# Substitutions in a minibinder against a RES family NAD+ phosphorylase

The site on this RES family NAD+ phosphorylase from Gammaproteobacteria posed a mixed chemical problem. It combined an exposed strand, whose backbone needed hydrogen-bond partners, with a neighbouring helix on which nonpolar side chains lay among charged ones. A binder had to cover the greasy surfaces while accommodating the polar groups between them.

Target sequence: MVGIPHCSYVMAAFTHVNPDGARFNTADFGAYYAAPDVHTAIKETVHHMERVMGYTQEPAQDIQMRCIDAWFNAELTDITDQTYLDSELYHPTNYSHSQALACSLKSEKQDGVVYQSVRHQGYNCYALFKPNLVTKVCQSKHYSYKWNGKSVNAVFEMQLV

Starting design, a minibinder of 83 residues: GRFRIRRRRRFGDGGREIRMRMYAIVRVEDKNGREREFDFEAEADIDLDEDATEEEIEEIVEEEKEEMLEDREEYRREVRAEL

Folding the sequences together gives this model.
Amino acid sequence: MVGIPHCSYVMAAFTHVNPDGARFNTADFGAYYAAPDVHTAIKETVHHMERVMGYTQEPAQDIQMRCIDAWFNAELTDITDQTYLDSELYHPTNYSHSQALACSLKSEKQDGVVYQSVRHQGYNCYALFKPNLVTKVCQSKHYSYKWNGKSVNAVFEMQLV
Amino acid sequence: GRFRIRRRRRFGDGGREIRMRMYAIVRVEDKNGREREFDFEAEADIDLDEDATEEEIEEIVEEEKEEMLEDREEYRREVRAEL
Repeated sequence: MVGIPHCSYVMAAFTHVNPDGARFNTADFGAYYAAPDVHTAIKETVHHMERVMGYTQEPAQDIQMRCIDAWFNAELTDITDQTYLDSELYHPTNYSHSQALACSLKSEKQDGVVYQSVRHQGYNCYALFKPNLVTKVCQSKHYSYKWNGKSVNAVFEMQLV
Repeated sequence: GRFRIRRRRRFGDGGREIRMRMYAIVRVEDKNGREREFDFEAEADIDLDEDATEEEIEEIVEEEKEEMLEDREEYRREVRAEL
């Protein structure tokens, strides 16, 4: 499974890792998440990591991840408008409405969703339902998430120049 | 807005170079007992010898991580003093 979004800063997709799924996927299928802005990607992946690590009660540790820059072409359902921002699609922790939308769109064979980050308001994120939308990938950076047993309190990025 | 620091660390002739960044959120309590959040970022360009070993690189990287964490704590103290 290739978790490769269209952005300059790419985090690995966490498909089927969380029994409750993610914002735009259930445990029954995966989605590829992307953010073009590095701070948005960091905030979203920190939230995801804290959800997974807290659920599993993992001890303090550093979690190594590889970042892949990716390009994709997609026709996305756009829910960035203010009317959607005020809806349950953007509930901070209850994903039932956003997952229902994702299931509906996936059954209609839609490519994915463009939405505003809940963790970094005003910045867009992408959820892709089809792996074949990605046209190019490049390995770029290494990330280390410092989990202290309660939160991810620092994210270190390293790149050989 | 975010607070950001940058520096260059020299451990060799620059035949190899590593760029490191740390992203963190600094949380402090203001005078009214309300939690305030600030984004913190540190960046370091690290010059190494071309033949630096993996073990040497790891040691330098871990040292720089500790330096960045201390930078974050200094920033936290400065912000707390201003609130």

In the starting design, the binder's second strand paired with the target strand running from Val155 toward Val161. Its first and third strands reached the target helix bearing His39 and Lys43, and its first helix lay over target Phe156 and Met158. All structures and changes in binding described here were computed, and none was checked by experiment. Substitutions always refer to the binder, and each trial began from the best design so far.

Trial 1. R2E+E17M+M20E altered Arg2, which lay against target His39 and hydrogen-bonded to it, Glu17, which paired with target Val161, and Met20, which only grazed target Glu157 and Met158. The combination was predicted to be neutral and was not kept. Glu2 hardly reached His39, Met17 had no lasting contact, Glu20 remained marginal, and binder Tyr23 no longer rested on Glu157. These contacts appeared to contribute little.

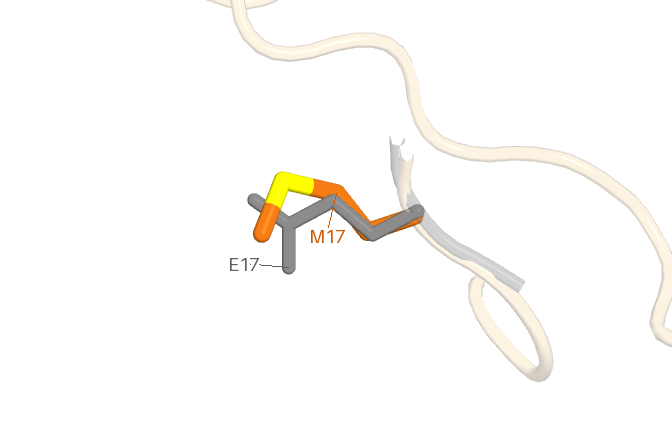
E17M, with the old binder overlaid on the new pose and no target residue near enough to draw; in the close-ups, old side chains are gray, new ones orange and target residues blue. Only one of the repeated predictions is pictured each time, with dashes for its possible hydrogen bonds; the text goes by what most predictions agree on, which may be fewer bonds.

Trial 2. R16K+Y23F changed Arg16, which brushed target Leu160, and Tyr23, which lay against target His39, Ile42 and Glu157, hydrogen-bonded to Glu157 and paired with the Val155 backbone. Predicted affinity was essentially unchanged, and the starting design stayed. Lys16 made no persistent contact, while Phe23 kept everything except the hydrogen bond to Glu157. The tyrosine hydroxyl therefore seemed dispensable.

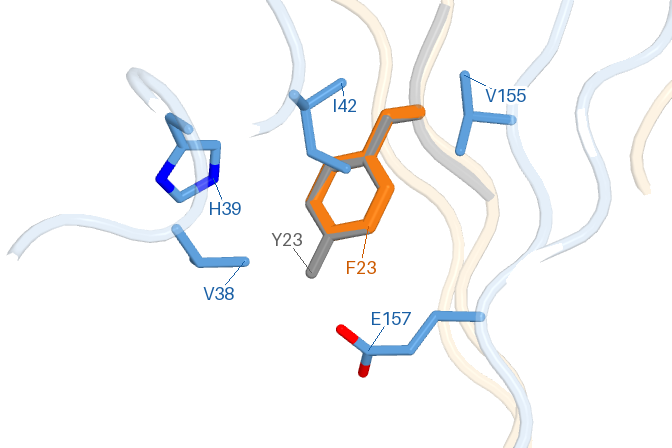
Y23F with target Val38, His39, Ile42, Val155 and Glu157.

Trial 3. Y23I+E41K+R72Y replaced the same tyrosine, along with Glu41, which hydrogen-bonded to target His39, and Arg72, which hydrogen-bonded to the backbone of target Asn153. This variant was predicted to bind far worse and was dropped. Ile23 retained only its backbone pairing, Lys41 found no stable partner, Tyr72 merely skimmed Asn153, and binder Arg2 left His39. A short, branched side chain probably could not span the distance to the target helix as a ring did, though the three substitutions could not be separated.

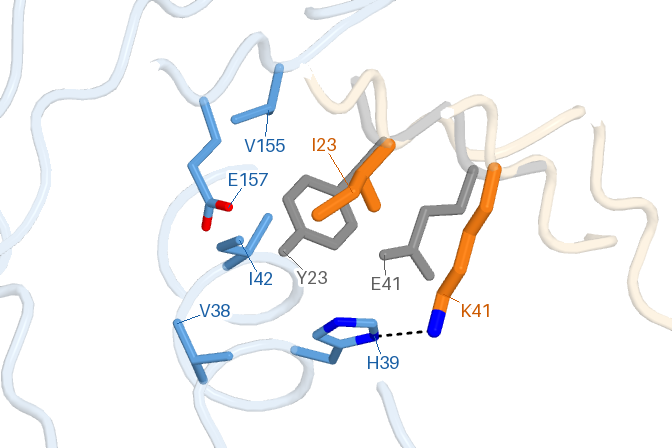
Y23I and E41K with target Val38, His39, Ile42, Val155 and Glu157.

Trial 4. In E17N+K65Q, the residues replaced were Glu17, paired with and resting against target Val161, and Lys65, which lay over target Phe156. The predicted effect was neutral, so neither was carried forward. Asn17 and Gln65 reproduced the old contacts. Neither charge seemed necessary, as would be expected if position 17 worked mainly through its backbone and position 65 through its methylene groups.

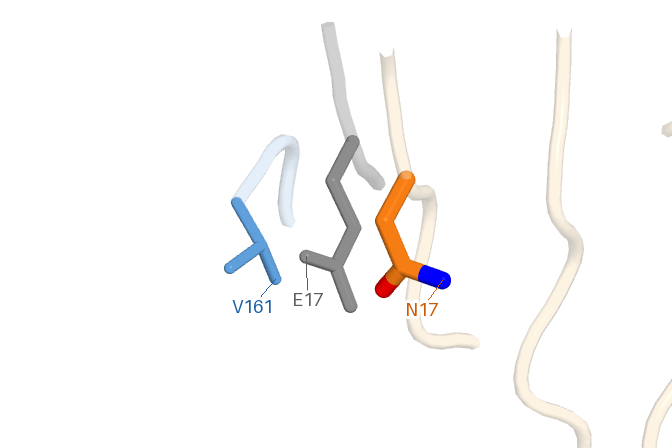
E17N beside target Val161.

Trial 5. I18V+Y23W shortened Ile18, which touched target Leu160, and enlarged the ring that Tyr23 laid against target His39, Ile42 and Glu157. The design was predicted to bind about as well as before and was not adopted. Val18 touched target Met158 instead, and Trp23 extended to target Val38, Tyr143 and Val155. Binder Arg19 and Ala24 gained contact with target Val161 and Ala154 respectively, but binder Arg21 lost its salt bridge to Glu157. There was evidently room for an indole, although wider contact brought no net gain here.

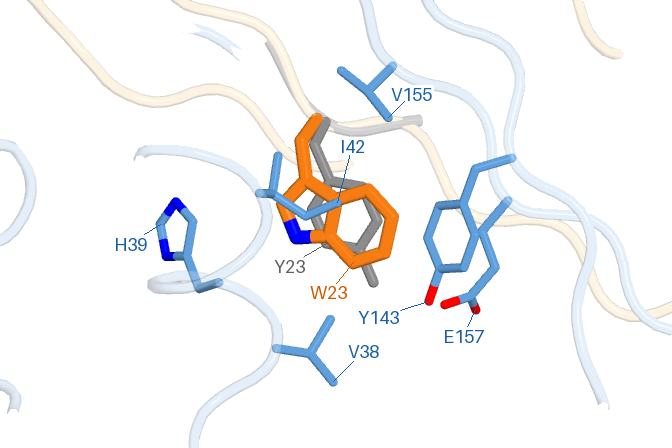
Y23W with target Val38, His39, Ile42, Tyr143, Val155 and Glu157.

Trial 6. R4E+R19D+K65D made three basic residues acidic: Arg4, which had no regular target contact, Arg19, which paired with the backbone of target Gln159, and Lys65, which covered target Phe156. Predicted affinity was far lower, and the variant was discarded. The complex could not be modelled reliably, so no new contacts could be read. Aspartate is a poor strand former and a poor cover for an aromatic ring, and either weakness, or the large shift in charge, might have been responsible.

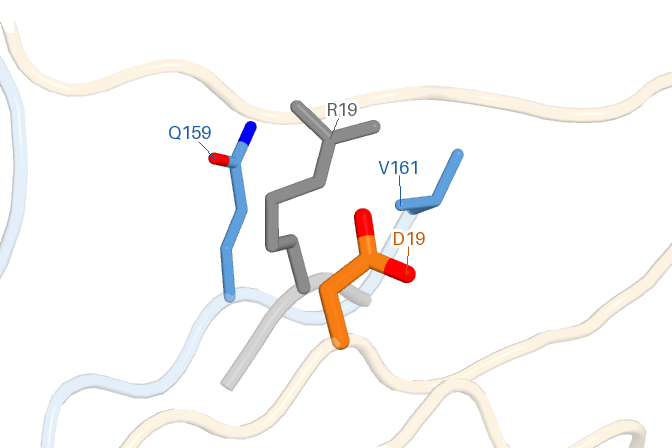
R19D with target Gln159 and Val161.

Trial 7. M22I+K65H addressed Met22, which sat against target Ala154 and Phe156, and Lys65, which also touched Phe156. No appreciable change in binding was predicted, and the starting design remained the best so far. Ile22 and His65 held the same partners, while binder Arg2 lost its hydrogen bond to target His39. The surface around Phe156 appeared to accept side chains of different shapes.

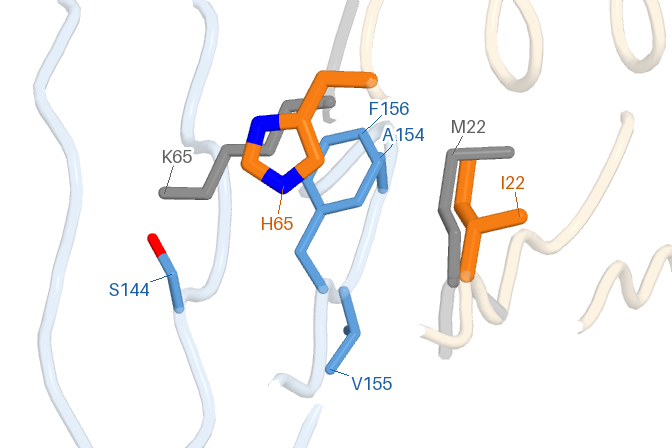
M22I and K65H with target Ser144, Ala154, Val155 and Phe156.

Trial 8. D39G+E41M removed two carboxylates from the binder's third strand, where Asp39 formed a salt bridge with target Lys43 and Glu41 hydrogen-bonded to target His39. The pair was predicted to be deleterious and was set aside. Neither Gly39 nor Met41 engaged the target consistently, and binder Arg2 also came away from His39. The third strand had apparently lost its hold on the target helix, and glycine may have loosened the strand itself.

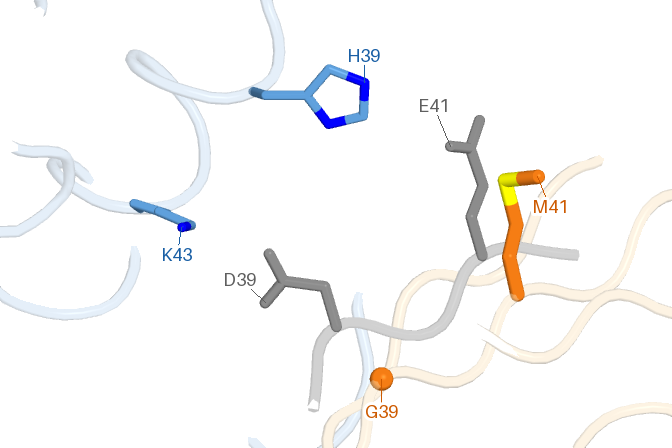
D39G and E41M with target His39 and Lys43.

Trial 9. E17V+R21F put nonpolar residues in place of Glu17, next to target Val161, and Arg21, which paired with target Glu157 and formed a salt bridge to it while lying near the like-charged target Lys141. Predicted affinity stayed about level, and the substitutions were not retained. Val17 kept the old contacts, whereas Phe21 kept only the backbone pairing. Binder Tyr23 exchanged Glu157 for target Lys43, and binder Arg19 settled against Val161. The salt bridge may have been worth little, perhaps because repulsion from Lys141 offset it.

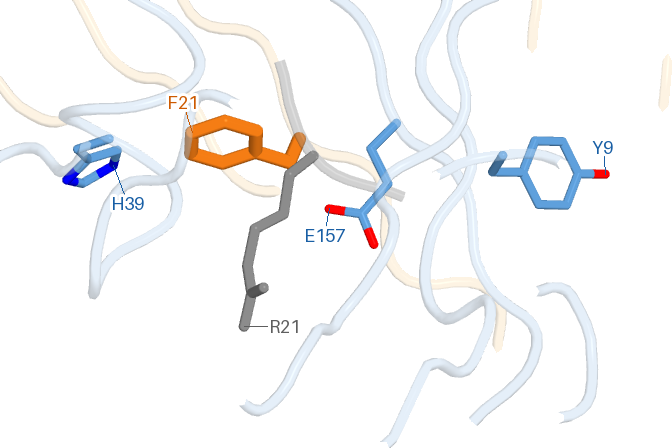
R21F with target Tyr9, His39 and Glu157.

Trial 10. M22L+K65M returned to Met22, on target Ala154 and Phe156, and Lys65, on Phe156. These substitutions were predicted to be neutral and were left behind. Leu22 and Met65 preserved the same contacts. The original residues probably covered this patch adequately, leaving little to gain from removing the lysine's charge.

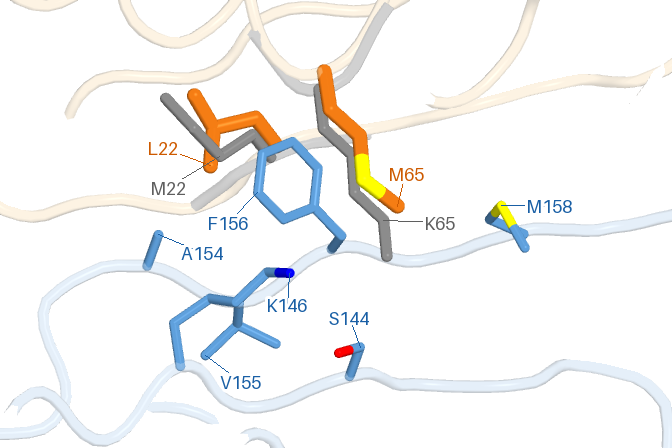
M22L and K65M with target Ser144, Lys146, Ala154, Val155, Phe156 and Met158.

Trial 11. R2Q+E17R+R19K changed Arg2, in contact with target His39, and Glu17 and Arg19, paired with target Val161 and Gln159 respectively. The variant was predicted to bind much like the starting design, which was kept. Gln2 had no lasting contact, Arg17 and Lys19 maintained the backbone hydrogen bonds, and Lys19 took over the side-chain contact with Val161. Tolerance of a charge reversal suggested that this end of the strand depended chiefly on its backbone.

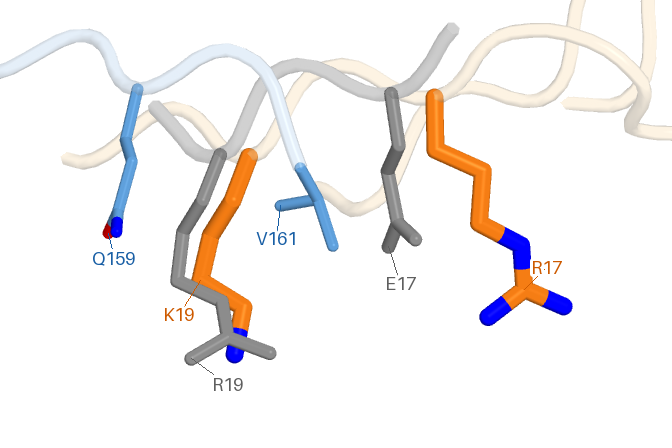
R19K and E17R with target Gln159 and Val161.

Trial 12. R21K+A24V altered Arg21, the salt-bridge partner of target Glu157, and Ala24, which lightly touched target Asn153 and Ala154. Predicted binding neither rose nor fell appreciably, and the pair was not taken further. Lys21 reproduced the arginine's contacts, including its proximity to target Lys141, and Val24 sat more fully against Ala154. That added nonpolar contact was presumably too small to matter.

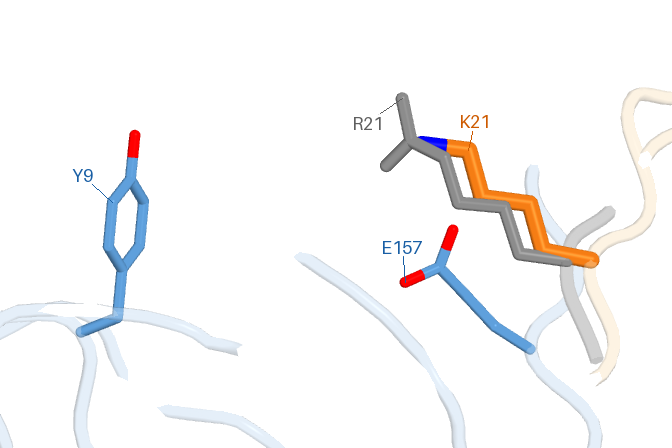
R21K with target Tyr9 and Glu157.

Trial 13. E17Y+R19Y+D39H replaced Glu17 and Arg19, paired with target Val161 and Gln159, and Asp39, the partner of target Lys43. Predicted affinity was lower, so the starting design stood. Both tyrosines kept the strand pairing, but the binder's new histidine made no stable contact, and binder Arg2 lost target His39. Binder Arg21 also moved away from target Lys141. As in trial 8, the decline accompanied loss of the Lys43 salt bridge, making that the likeliest cause, though it was not isolated.

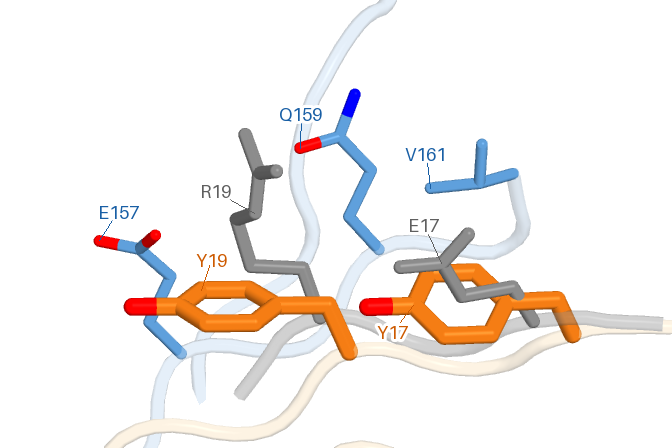
E17Y and R19Y with target Glu157, Gln159 and Val161.

Trial 14. R21K+E41F changed Arg21, salt-bridged to target Glu157, and Glu41, hydrogen-bonded to target His39. The variant was predicted to bind better and became the best design so far. Phe41 lay against His39, which binder Arg2 no longer covered. Lys21 stayed against Glu157 without a salt bridge, and binder Tyr23 shifted from Glu157 to target Lys43. Since R21K had been part of a neutral pair in trial 12, ring-to-ring contact with His39 was a plausible source of the gain, but E41F was not tested alone.

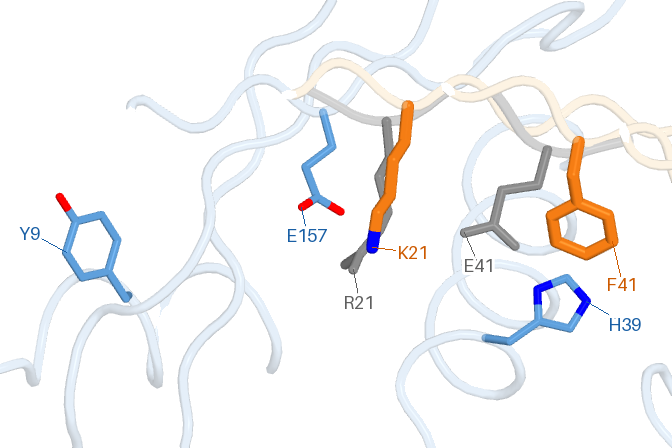
R21K and E41F with target Tyr9, His39 and Glu157.

Trial 15. E17R+K21R placed arginines at Glu17, paired with target Val161, and Lys21, which rested on target Glu157 near Lys141. The predicted effect was deleterious, and the trial 14 design was retained. Arg17 kept the old contacts, Arg21 restored the salt bridge, binder Tyr23 returned from target Lys43 to Glu157, and binder Met20 reached target Phe156. However, binder Ile18 lost target Met158 and Leu160. That lost nonpolar contact may have outweighed the polar gains, but both arginines had been tolerated earlier and the cause remained uncertain.

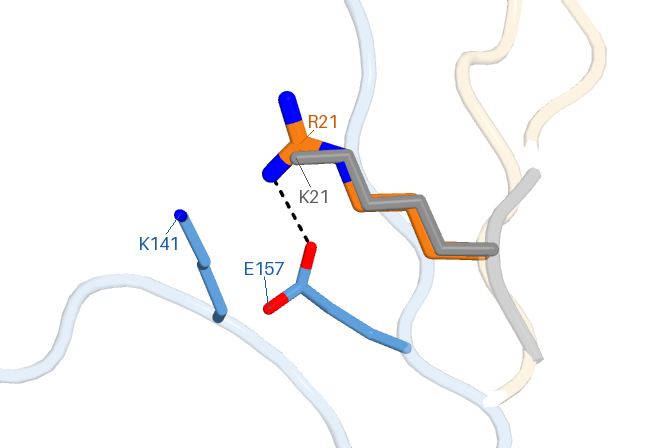
K21R with target Lys141 and Glu157.

Trial 16. Y23W+I25P+R72K changed Tyr23, now against target His39, Ile42 and Lys43, Ile25, which just reached target Val46, and Arg72, hydrogen-bonded to the target Asn153 backbone. Predicted affinity was higher, and all three were carried forward in the new best design so far. Trp23 added side-chain contact with target Val46 and Val155, Pro25 grazed target Val152 and Asn153, and Lys72 preserved the hydrogen bond. Binder Ala24 also closed onto target Ala154. The indole probably filled the space between helix and strand more completely. Because Y23W had brought no gain in trial 5, any benefit may have depended on Phe41 or the accompanying substitutions.

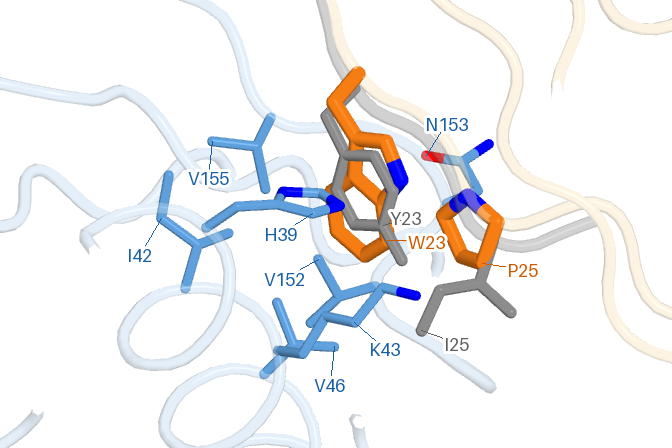
Y23W and I25P with target His39, Ile42, Lys43, Val46, Val152, Asn153 and Val155.

Trial 17. R27A+K72P replaced Arg27, which in this design formed a salt bridge with target Glu50, and Lys72, the hydrogen-bond donor to target Asn153. The result was predicted to bind far worse and was not kept. Neither Ala27 nor Pro72 maintained contact with the target. Polar anchors were lost on both the target helix and the strand, and proline may also have distorted the binder's helix; their separate shares were unknown.

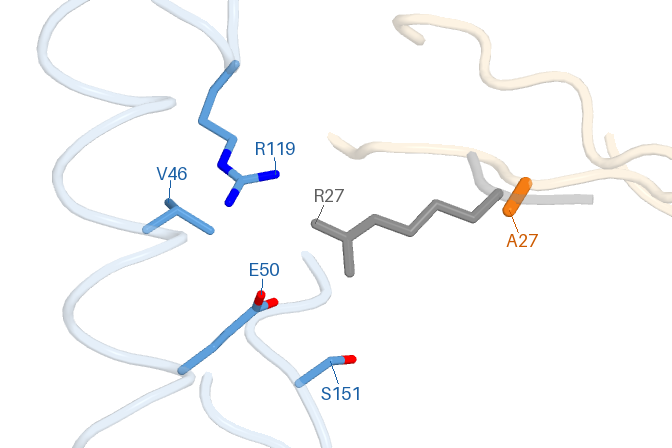
R27A with target Val46, Glu50, Arg119 and Ser151.

Trial 18. W23R+E58W+R76L exchanged Trp23, set among target His39, Ile42, Lys43, Val46 and Val155, and two helix residues without regular target contact, Glu58 and Arg76. The combination was predicted to be strongly deleterious, leaving the trial 16 design in place. Arg23 kept the backbone pairing and hydrogen-bonded to His39 but gave up the nonpolar contacts. Trp58 reached target Gln64, while Leu76 remained out of contact. Binder Met20 gained target Met158 and binder Lys21 bridged to target Glu157, but the salt bridges to target Glu50 and Lys43 disappeared, and binder Glu62 approached the like-charged target Asp62. A flexible cation near Lys43 was probably a poor replacement for the indole, although the other substitutions may have contributed.

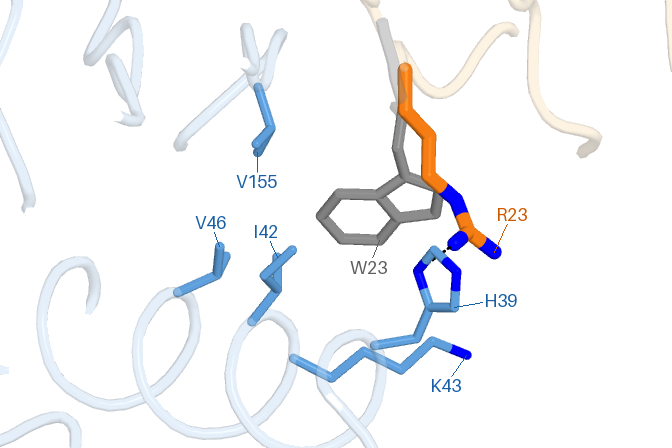
W23R with target His39, Ile42, Lys43, Val46 and Val155.

The best design overall was that of trial 16, carrying R21K+Y23W+I25P+E41F+R72K. It was predicted to bind far better than the starting design, and its interface was modelled with confidence.

Final design: GRFRIRRRRRFGDGGREIRMKMWAPVRVEDKNGREREFDFFAEADIDLDEDATEEEIEEIVEEEKEEMLEDKEEYRREVRAEL

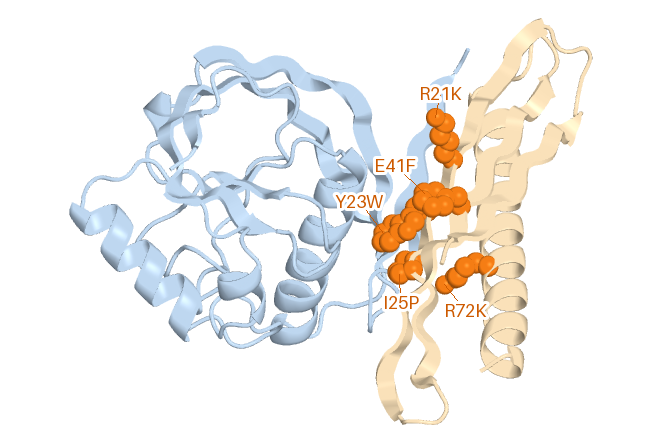
The whole final complex, with the target in pale blue, the binder in pale orange and side chains that differ from the start as orange spheres.

The predictions favored a binder strand paired through positions 17, 19, 21 and 23 with target Val161, Gln159, Glu157 and Val155. Side-chain identity mattered little at 17, and a salt bridge from 21 to Glu157 was optional. Toward the target helix they favored aromatic rings, with tryptophan at 23 against His39, Ile42, Lys43, Val46 and Val155, and phenylalanine at 41 against His39. On the strand's other face, the preferred design covered target Ala154, Phe156, Met158 and Leu160 with aliphatic residues or the hydrocarbon stretch of lysine, from binder positions 18, 22, 24, 61, 65 and 69.

Around this core, the predictions favored keeping an acid at binder 39 for target Lys43, a base at 27 for target Glu50, and a long, basic hydrogen-bond donor at 72 for the target Asn153 backbone. They disfavored variants that removed these anchors, put isoleucine or arginine at 23, or made positions 4, 19 and 65 acidic together. Each of these preferences was inferred from substitutions made in combination.